The target was an Asp23/Gls24 family envelope stress response protein from Eubacteriales.

Target sequence: MDVSAQSKSGRLNISEAVIGRIAQLVVRDVEGVYSMAPSPSRMRDIVLRSQRNRSILTRMNAGVAELDIYVKIKQGYRIKTVAEEIQNYVKEAVQNMTSIAVSKVNVYVQDVCVGKE

Starting antibody Fv, numbered sequentially along its heavy (H:) and light (L:) chains: VH: QVQLQQSGPGLVKPSQTLSLTCGISGDSITAEFAQWNWLRQSPSRGLEWLGRTLYLSYWINDYAVSMKSRITINPDTSRNQFSLQLNSVTPEDTAVYYCARRGPPSDDSIYLAIQVWGRGTLVTVSS VL: QSVLTQPPSASGTPGQRVTISCSGSSSNIGSSAVNWYQQVPGKPPKLLIYYNKKRPSGVSDRFSGSKSGTSASLAISGLQSEDEADYYCEALDYSLNAWVFGGGTKLTVL

Backbone model:
Amino acid sequence: MDVSAQSKSGRLNISEAVIGRIAQLVVRDVEGVYSMAPSPSRMRDIVLRSQRNRSILTRMNAGVAELDIYVKIKQGYRIKTVAEEIQNYVKEAVQNMTSIAVSKVNVYVQDVCVGKE
Amino acid sequence: QVQLQQSGPGLVKPSQTLSLTCGISGDSITAEFAQWNWLRQSPSRGLEWLGRTLYLSYWINDYAVSMKSRITINPDTSRNQFSLQLNSVTPEDTAVYYCARRGPPSDDSIYLAIQVWGRGTLVTVSS
Amino acid sequence: QSVLTQPPSASGTPGQRVTISCSGSSSNIGSSAVNWYQQVPGKPPKLLIYYNKKRPSGVSDRFSGSKSGTSASLAISGLQSEDEADYYCEALDYSLNAWVFGGGTKLTVL
Repeated sequence: MDVSAQSKSGRLNISEAVIGRIAQLVVRDVEGVYSMAPSPSRMRDIVLRSQRNRSILTRMNAGVAELDIYVKIKQGYRIKTVAEEIQNYVKEAVQNMTSIAVSKVNVYVQDVCVGKE
Repeated sequence: QVQLQQSGPGLVKPSQTLSLTCGISGDSITAEFAQWNWLRQSPSRGLEWLGRTLYLSYWINDYAVSMKSRITINPDTSRNQFSLQLNSVTPEDTAVYYCARRGPPSDDSIYLAIQVWGRGTLVTVSS
Repeated sequence: QSVLTQPPSASGTPGQRVTISCSGSSSNIGSSAVNWYQQVPGKPPKLLIYYNKKRPSGVSDRFSGSKSGTSASLAISGLQSEDEADYYCEALDYSLNAWVFGGGTKLTVL
């Protein structure tokens, strides 16, 4: 195990759950987001009775985070614009708070809703 | 309401250590997503971010590159406060020092901006 | 000097609209959101604008922010004598891994 990676790995002990919580909190502040949406169920999640339909899925690859974010968008907003804002804000928040690099933020728009503000 | 109370000496001699403390009321220093910052302001340099500490399952400290050989920020959970130590000061370190909370107080979703500032402490470095 | 560049001063008369620029680079404003702070003499800064254009509760809608490329702008419409203050922009700089500020703009209300 690389000693330099462990010295910086005070951040490697940050759980995927903490990264997901940061992302979830900041996504709701993006203009045009109606709500979080459930992710599709996986067969493994169903069989193991693990938490399914989470709105944010976090993976760690060699100390770098990748996120999948499932949302519903308000009617009248450009999906591409909202998705790009989600990507930017989540990346900025996770990297600043945890110092863990974020290589990818995938945004999946599951529905477009007529919403109250 | 979150409030910050700064304390520490206003006069420090060159080559000594500047030491300031910031007490926190209305919030816990381990509050999720709160970042506890030190900044300073002088006429010649303007407003400068010095560093921060935050608790995400463990303490994460980050310092401005220009300061990191001289600076330490220490959280103290038992007293609900955090400190600044700046070693080997020179007259160029003369400034008003601020502690500050980056992150939301309660209802606003402001995670990456400072909403709460201490009153400031003028620290003069002079022989 | 400061990583972000602001004009050192700006002025206007009551009722006018004034803009204050903030110029950065791809490592800061080009990659991260901009915050703006107002500082009245003798007091700590106060958050005015966050995430490029959003206003916290209690900040007048006379204040607006925008960002384009590596530059940001604060606009103050309906200028009032109480707007006389120093204004600072802030952004995260990924190259320095640090929060960086503009040098400040002293706004004078004539």

All structures and effects on binding were computed, and none was tested experimentally.

In the first trial, after H:Ser109 to Asn in CDR-H3, the predicted affinity was about the same. The serine had rested against target Asp29 and hydrogen-bonded to it, while asparagine kept the packing without the bond. That bond therefore seemed dispensable as long as a side chain still met Asp29. The starting sequence remained the working design.

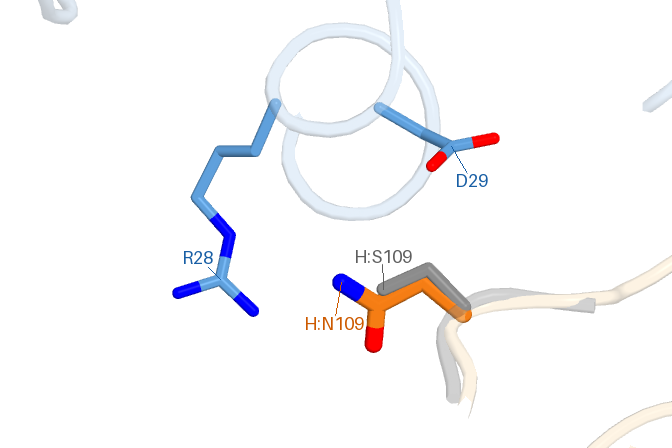
H:Ser109 to Asn near target Arg28 and Asp29, with the old side chain gray, the new one orange and target residues blue. The close-ups each come from a single predicted structure, whose polar contacts are dashed; some don't hold up in repeat predictions, and the text doesn't count them.

When H:Tyr111 to Asp was applied in CDR-H3, binding was predicted to weaken. The ring had covered target Leu25 and Val26, whereas aspartate only grazed target Tyr89. The binder shifted, and H:Ile110 moved onto target Leu25, Val26 and Met97. A short, charged side chain probably suited this hydrophobic helix surface poorly, and the mutation was dropped.

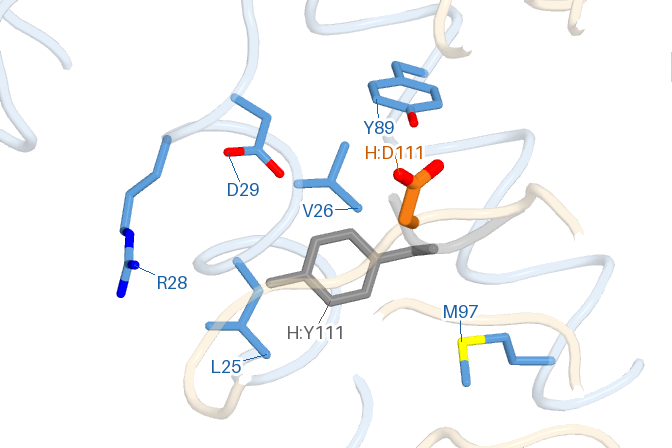
H:Tyr111 to Asp, with target Leu25, Val26, Tyr89 and Met97.

Introduced into CDR-H2, H:Leu56 to Asp gave a severely compromised predicted affinity. Leucine had nestled against target Ile14, Met97 and Thr98, and the variant could not be placed reliably on the target. The likely cause was the cost of stripping water from a carboxylate in a largely nonpolar patch. Leucine stayed.

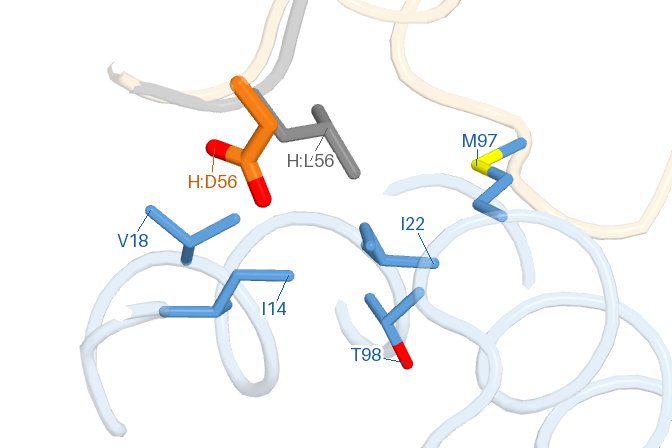
H:Leu56 to Asp, overlaid on the earlier pose, with target Ile14, Met97 and Thr98.

After H:Ile60 to Leu, also in CDR-H2, the modeled affinity was essentially unchanged. Isoleucine had only skimmed target Arg11, Ile14, Met97 and Thr98, and leucine brushed the last three. Rearranging the same atoms apparently brought them no more usefully into reach, so the mutation was not kept.

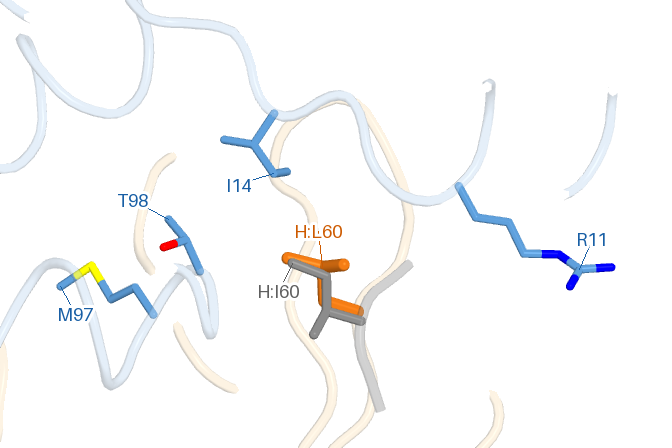
H:Ile60 to Leu, with target Arg11, Ile14, Met97 and Thr98.

When H:Leu112 to Tyr was made in CDR-H3, binding was expected to weaken sharply. Leucine had lain along a target helix at Tyr89, Glu92 and Ala93, but with tyrosine no dependable binding arrangement emerged. The longer, rigid ring may have been too large for the space. The working design kept its leucine.

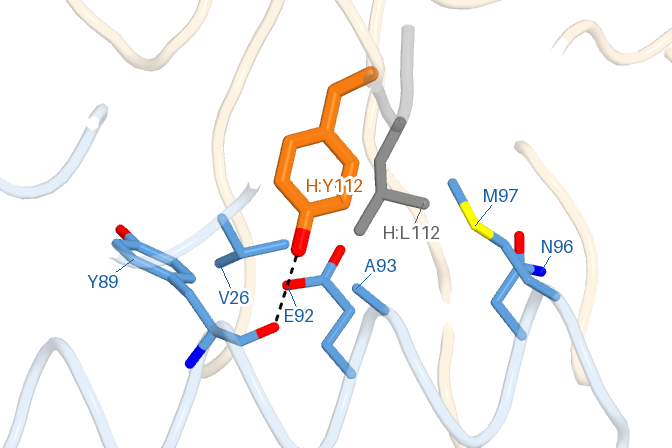
H:Leu112 to Tyr beside target Tyr89, Glu92 and Ala93.

Placed in CDR-L3, L:Trp99 to Gln left the predicted affinity roughly conserved. Tryptophan had leaned on target Asn96, which glutamine scarcely reached. This suggested that the ring contributed little despite its size. With no advantage to offer, the mutation was set aside.

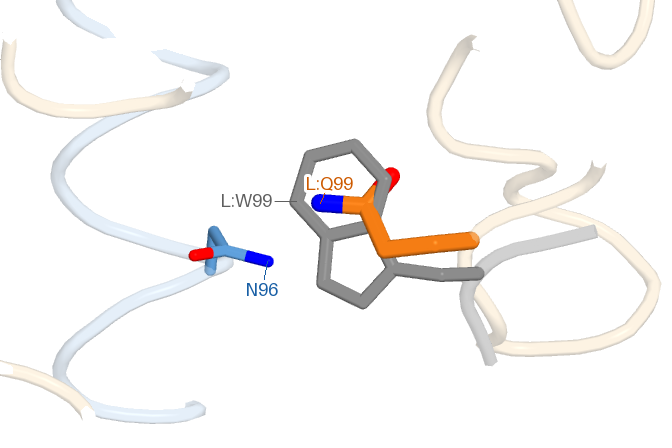
L:Trp99 to Gln beside target Asn96.

After H:Gln35 to Leu in CDR-H1, the computed affinity was much lower. Glutamine had hydrogen-bonded to target Asn96, and the variant yielded no trustworthy model of the complex. A leucine side chain cannot form hydrogen bonds, so it may have left a polar group at the interface without a partner. Glutamine was retained.

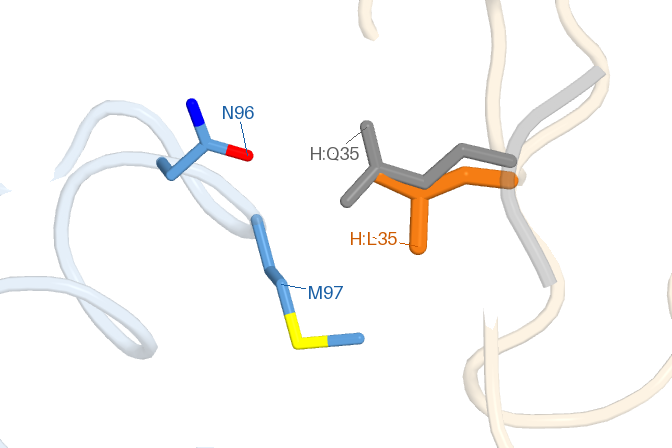
H:Gln35 to Leu, with target Asn96 and Met97.

When L:Tyr94 to Leu was applied in CDR-L3, binding was predicted to persist almost unchanged. Tyrosine had made glancing contact with target Glu92 and Gln95, and leucine did so with Gln95 alone. The position appeared too peripheral for this exchange to matter, and the working design stood.

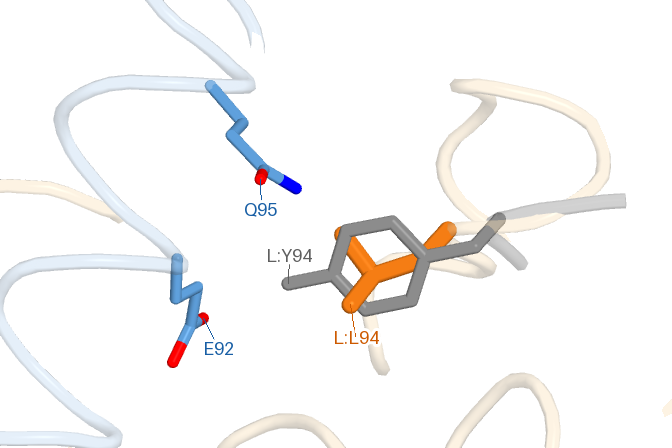
L:Tyr94 to Leu near target Glu92 and Gln95.

Introduced into CDR-H2, H:Leu54 to Tyr gave a greatly reduced predicted affinity. Leucine had pressed against target Met97, while the variant's position on the target was uncertain. As at H:Leu112, a bulky ring with a polar tip plausibly crowded a site that fitted an aliphatic side chain. The mutation was discarded.

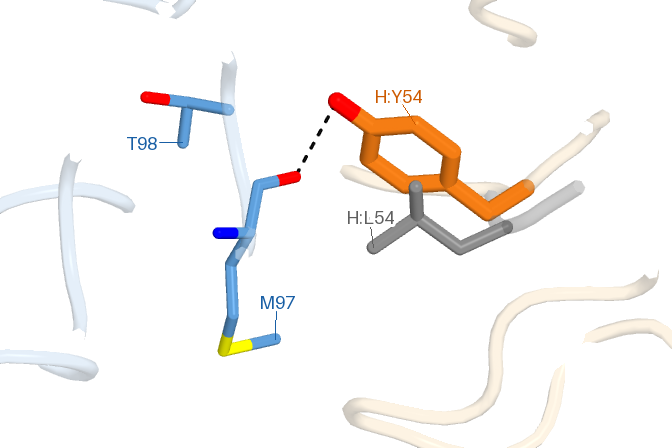
H:Leu54 to Tyr, with target Met97 and Thr98.

After H:Tyr111 to Ile in CDR-H3, the predicted affinity was higher. Isoleucine preserved the contacts with target Leu25 and Val26 and added Met97, while L:Lys54 gained packing against target Asp29. Taken with the aspartate trial, this suggested that the site preferred nonpolar side chains, and that a compact, branched one fitted better than tyrosine. This variant became the working design.

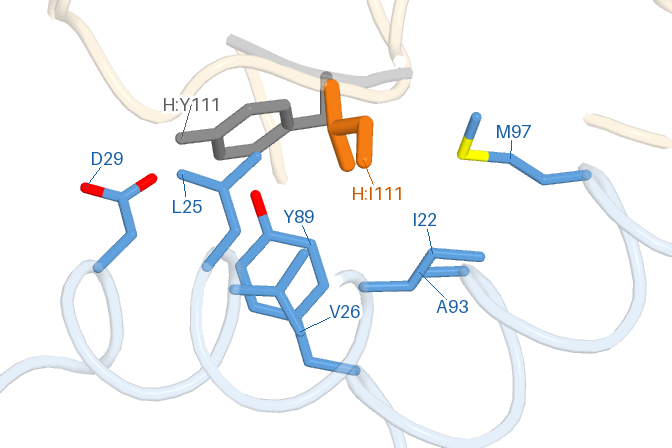
H:Tyr111 to Ile among target Leu25, Val26 and Met97.

When H:Leu112 to Val was applied at the neighboring position, binding was expected to weaken greatly. In the working design, leucine had sat against target Glu92, Ala93 and Asn96, but valine held no consistent contact. The binder moved, and new light-chain contacts with target Tyr89 and Asp29 evidently did not compensate. With valine apparently too short and tyrosine too bulky, leucine stayed.

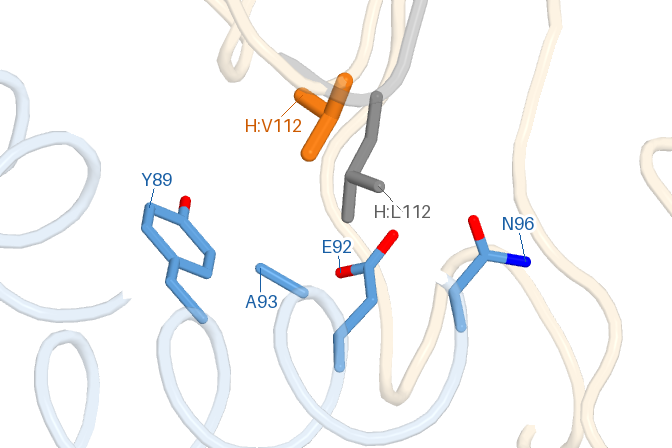
H:Leu112 to Val, with target Tyr89, Glu92, Ala93 and Asn96.

Introduced into CDR-H2, H:Ile60 to Trp gave an improved predicted affinity. Isoleucine had by then only grazed target Met97, whereas tryptophan lay against target Arg11. Its broad ring presumably spanned a gap that isoleucine and leucine could not, and aromatic faces generally pair well with arginine.

The surroundings changed too, so the gain may not have come from that contact alone. H:Gln35 traded its hydrogen bond to target Asn96 for packing against Met97, H:Arg52 gained a hydrogen bond to target Asn96, and L:Ala33 met target Tyr89. Meanwhile, H:Leu56 lost contact with target Thr98, and H:Tyr58 with target Ile14. The mutation joined H:Ile111 in the working design.

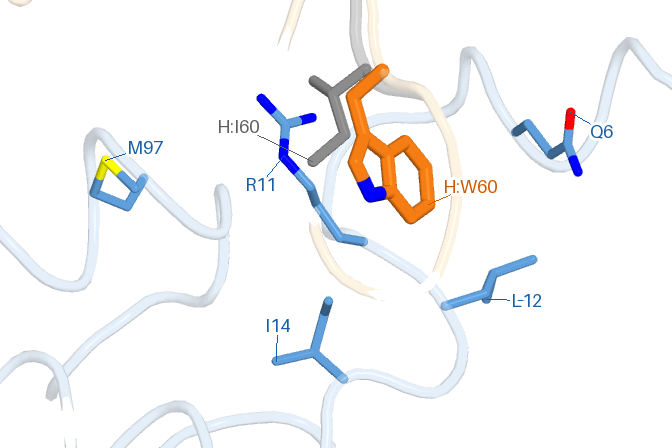
H:Ile60 to Trp, with target Arg11, Ile14 and Met97.

After H:Ser109 to Gly in CDR-H3, the modeled affinity was far lower. Serine had packed against target Asp29, which glycine hardly reached. The binder shifted and formed other hydrogen bonds, but H:Leu54 came away from target Met97 and H:Arg52 lost a bond to target Asn96. Since asparagine had been tolerated earlier, the position seemed to need a side chain, either to meet Asp29 or to restrain the loop. Serine was kept.

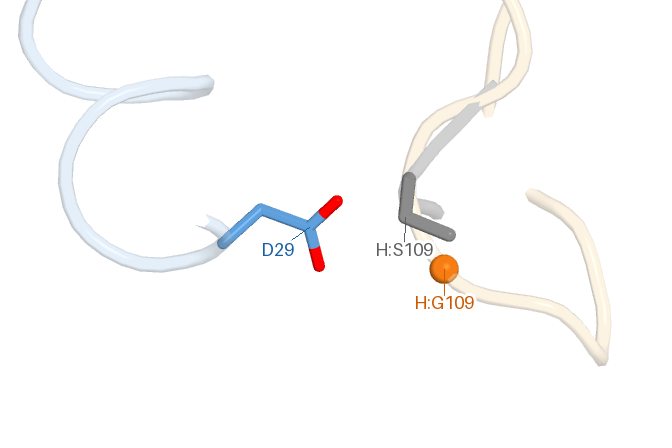
H:Ser109 to Gly near target Asp29, with the old binder overlaid on the new pose.

When L:Ser32 to Arg was applied in CDR-L1, binding was predicted to weaken. Serine had just brushed target Glu92, and arginine packed against it without forming a salt bridge. Although some contacts appeared elsewhere, H:Asp62 lost its salt bridge to target Arg11 and H:Arg52 a hydrogen bond to target Asn96. These losses may have outweighed the gains, and the mutation was rejected.

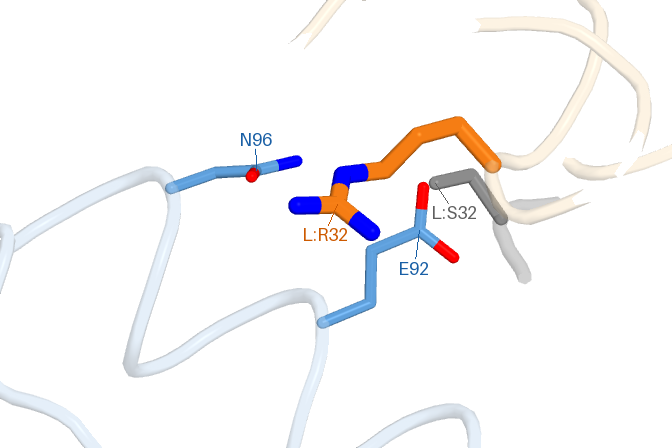
L:Ser32 to Arg, with target Glu92 and Asn96.

The best design overall carried H:Tyr111 to Ile and H:Ile60 to Trp. Its interface was modeled with confidence, and it was predicted to bind far better than the starting antibody.

Final sequences: VH: QVQLQQSGPGLVKPSQTLSLTCGISGDSITAEFAQWNWLRQSPSRGLEWLGRTLYLSYWWNDYAVSMKSRITINPDTSRNQFSLQLNSVTPEDTAVYYCARRGPPSDDSIILAIQVWGRGTLVTVSS VL: QSVLTQPPSASGTPGQRVTISCSGSSSNIGSSAVNWYQQVPGKPPKLLIYYNKKRPSGVSDRFSGSKSGTSASLAISGLQSEDEADYYCEALDYSLNAWVFGGGTKLTVL

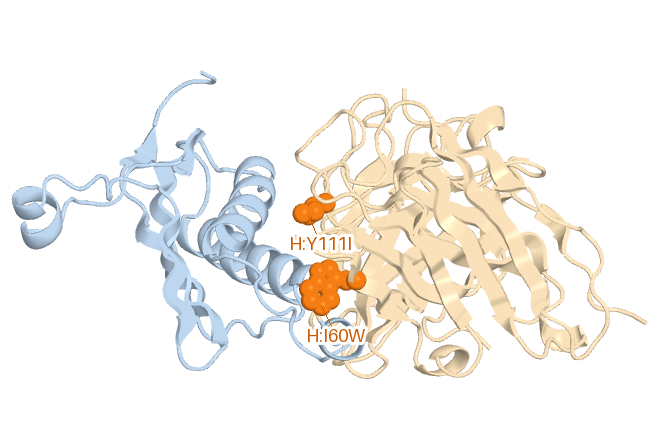
The final complex, with the target pale blue, the binder pale orange, and H:Trp60 and H:Ile111 as orange spheres.

The predictions favored a binder that covered the target's hydrophobic patch around Met97. H:Phe33, H:Leu54, H:Leu56 and H:Ile111 all converged there in the final model, and aliphatic side chains fared best at the three of those positions that were varied. H:Leu112 appeared to need leucine's size and shape against target Glu92, Ala93 and Asn96, while H:Trp60 supplied the large aromatic preferred beside target Arg11.

Around this core, the models favored polar partners: H:Gln35 and H:Arg52 near target Asn96 and Met97, and H:Ser109, L:Tyr50 and L:Lys54 at target Asp29. Salt bridges joined H:Glu32 to target Arg21, H:Asp62 to target Arg11 and L:Lys53 to target Glu85, though no trial mutated these residues. The predictions argued against aspartate on the hydrophobic patch, tyrosine in place of H:Leu54 or H:Leu112, shortening H:Leu112 or H:Ser109, leucine in place of H:Gln35, and arginine in place of L:Ser32, despite the opposite charge nearby.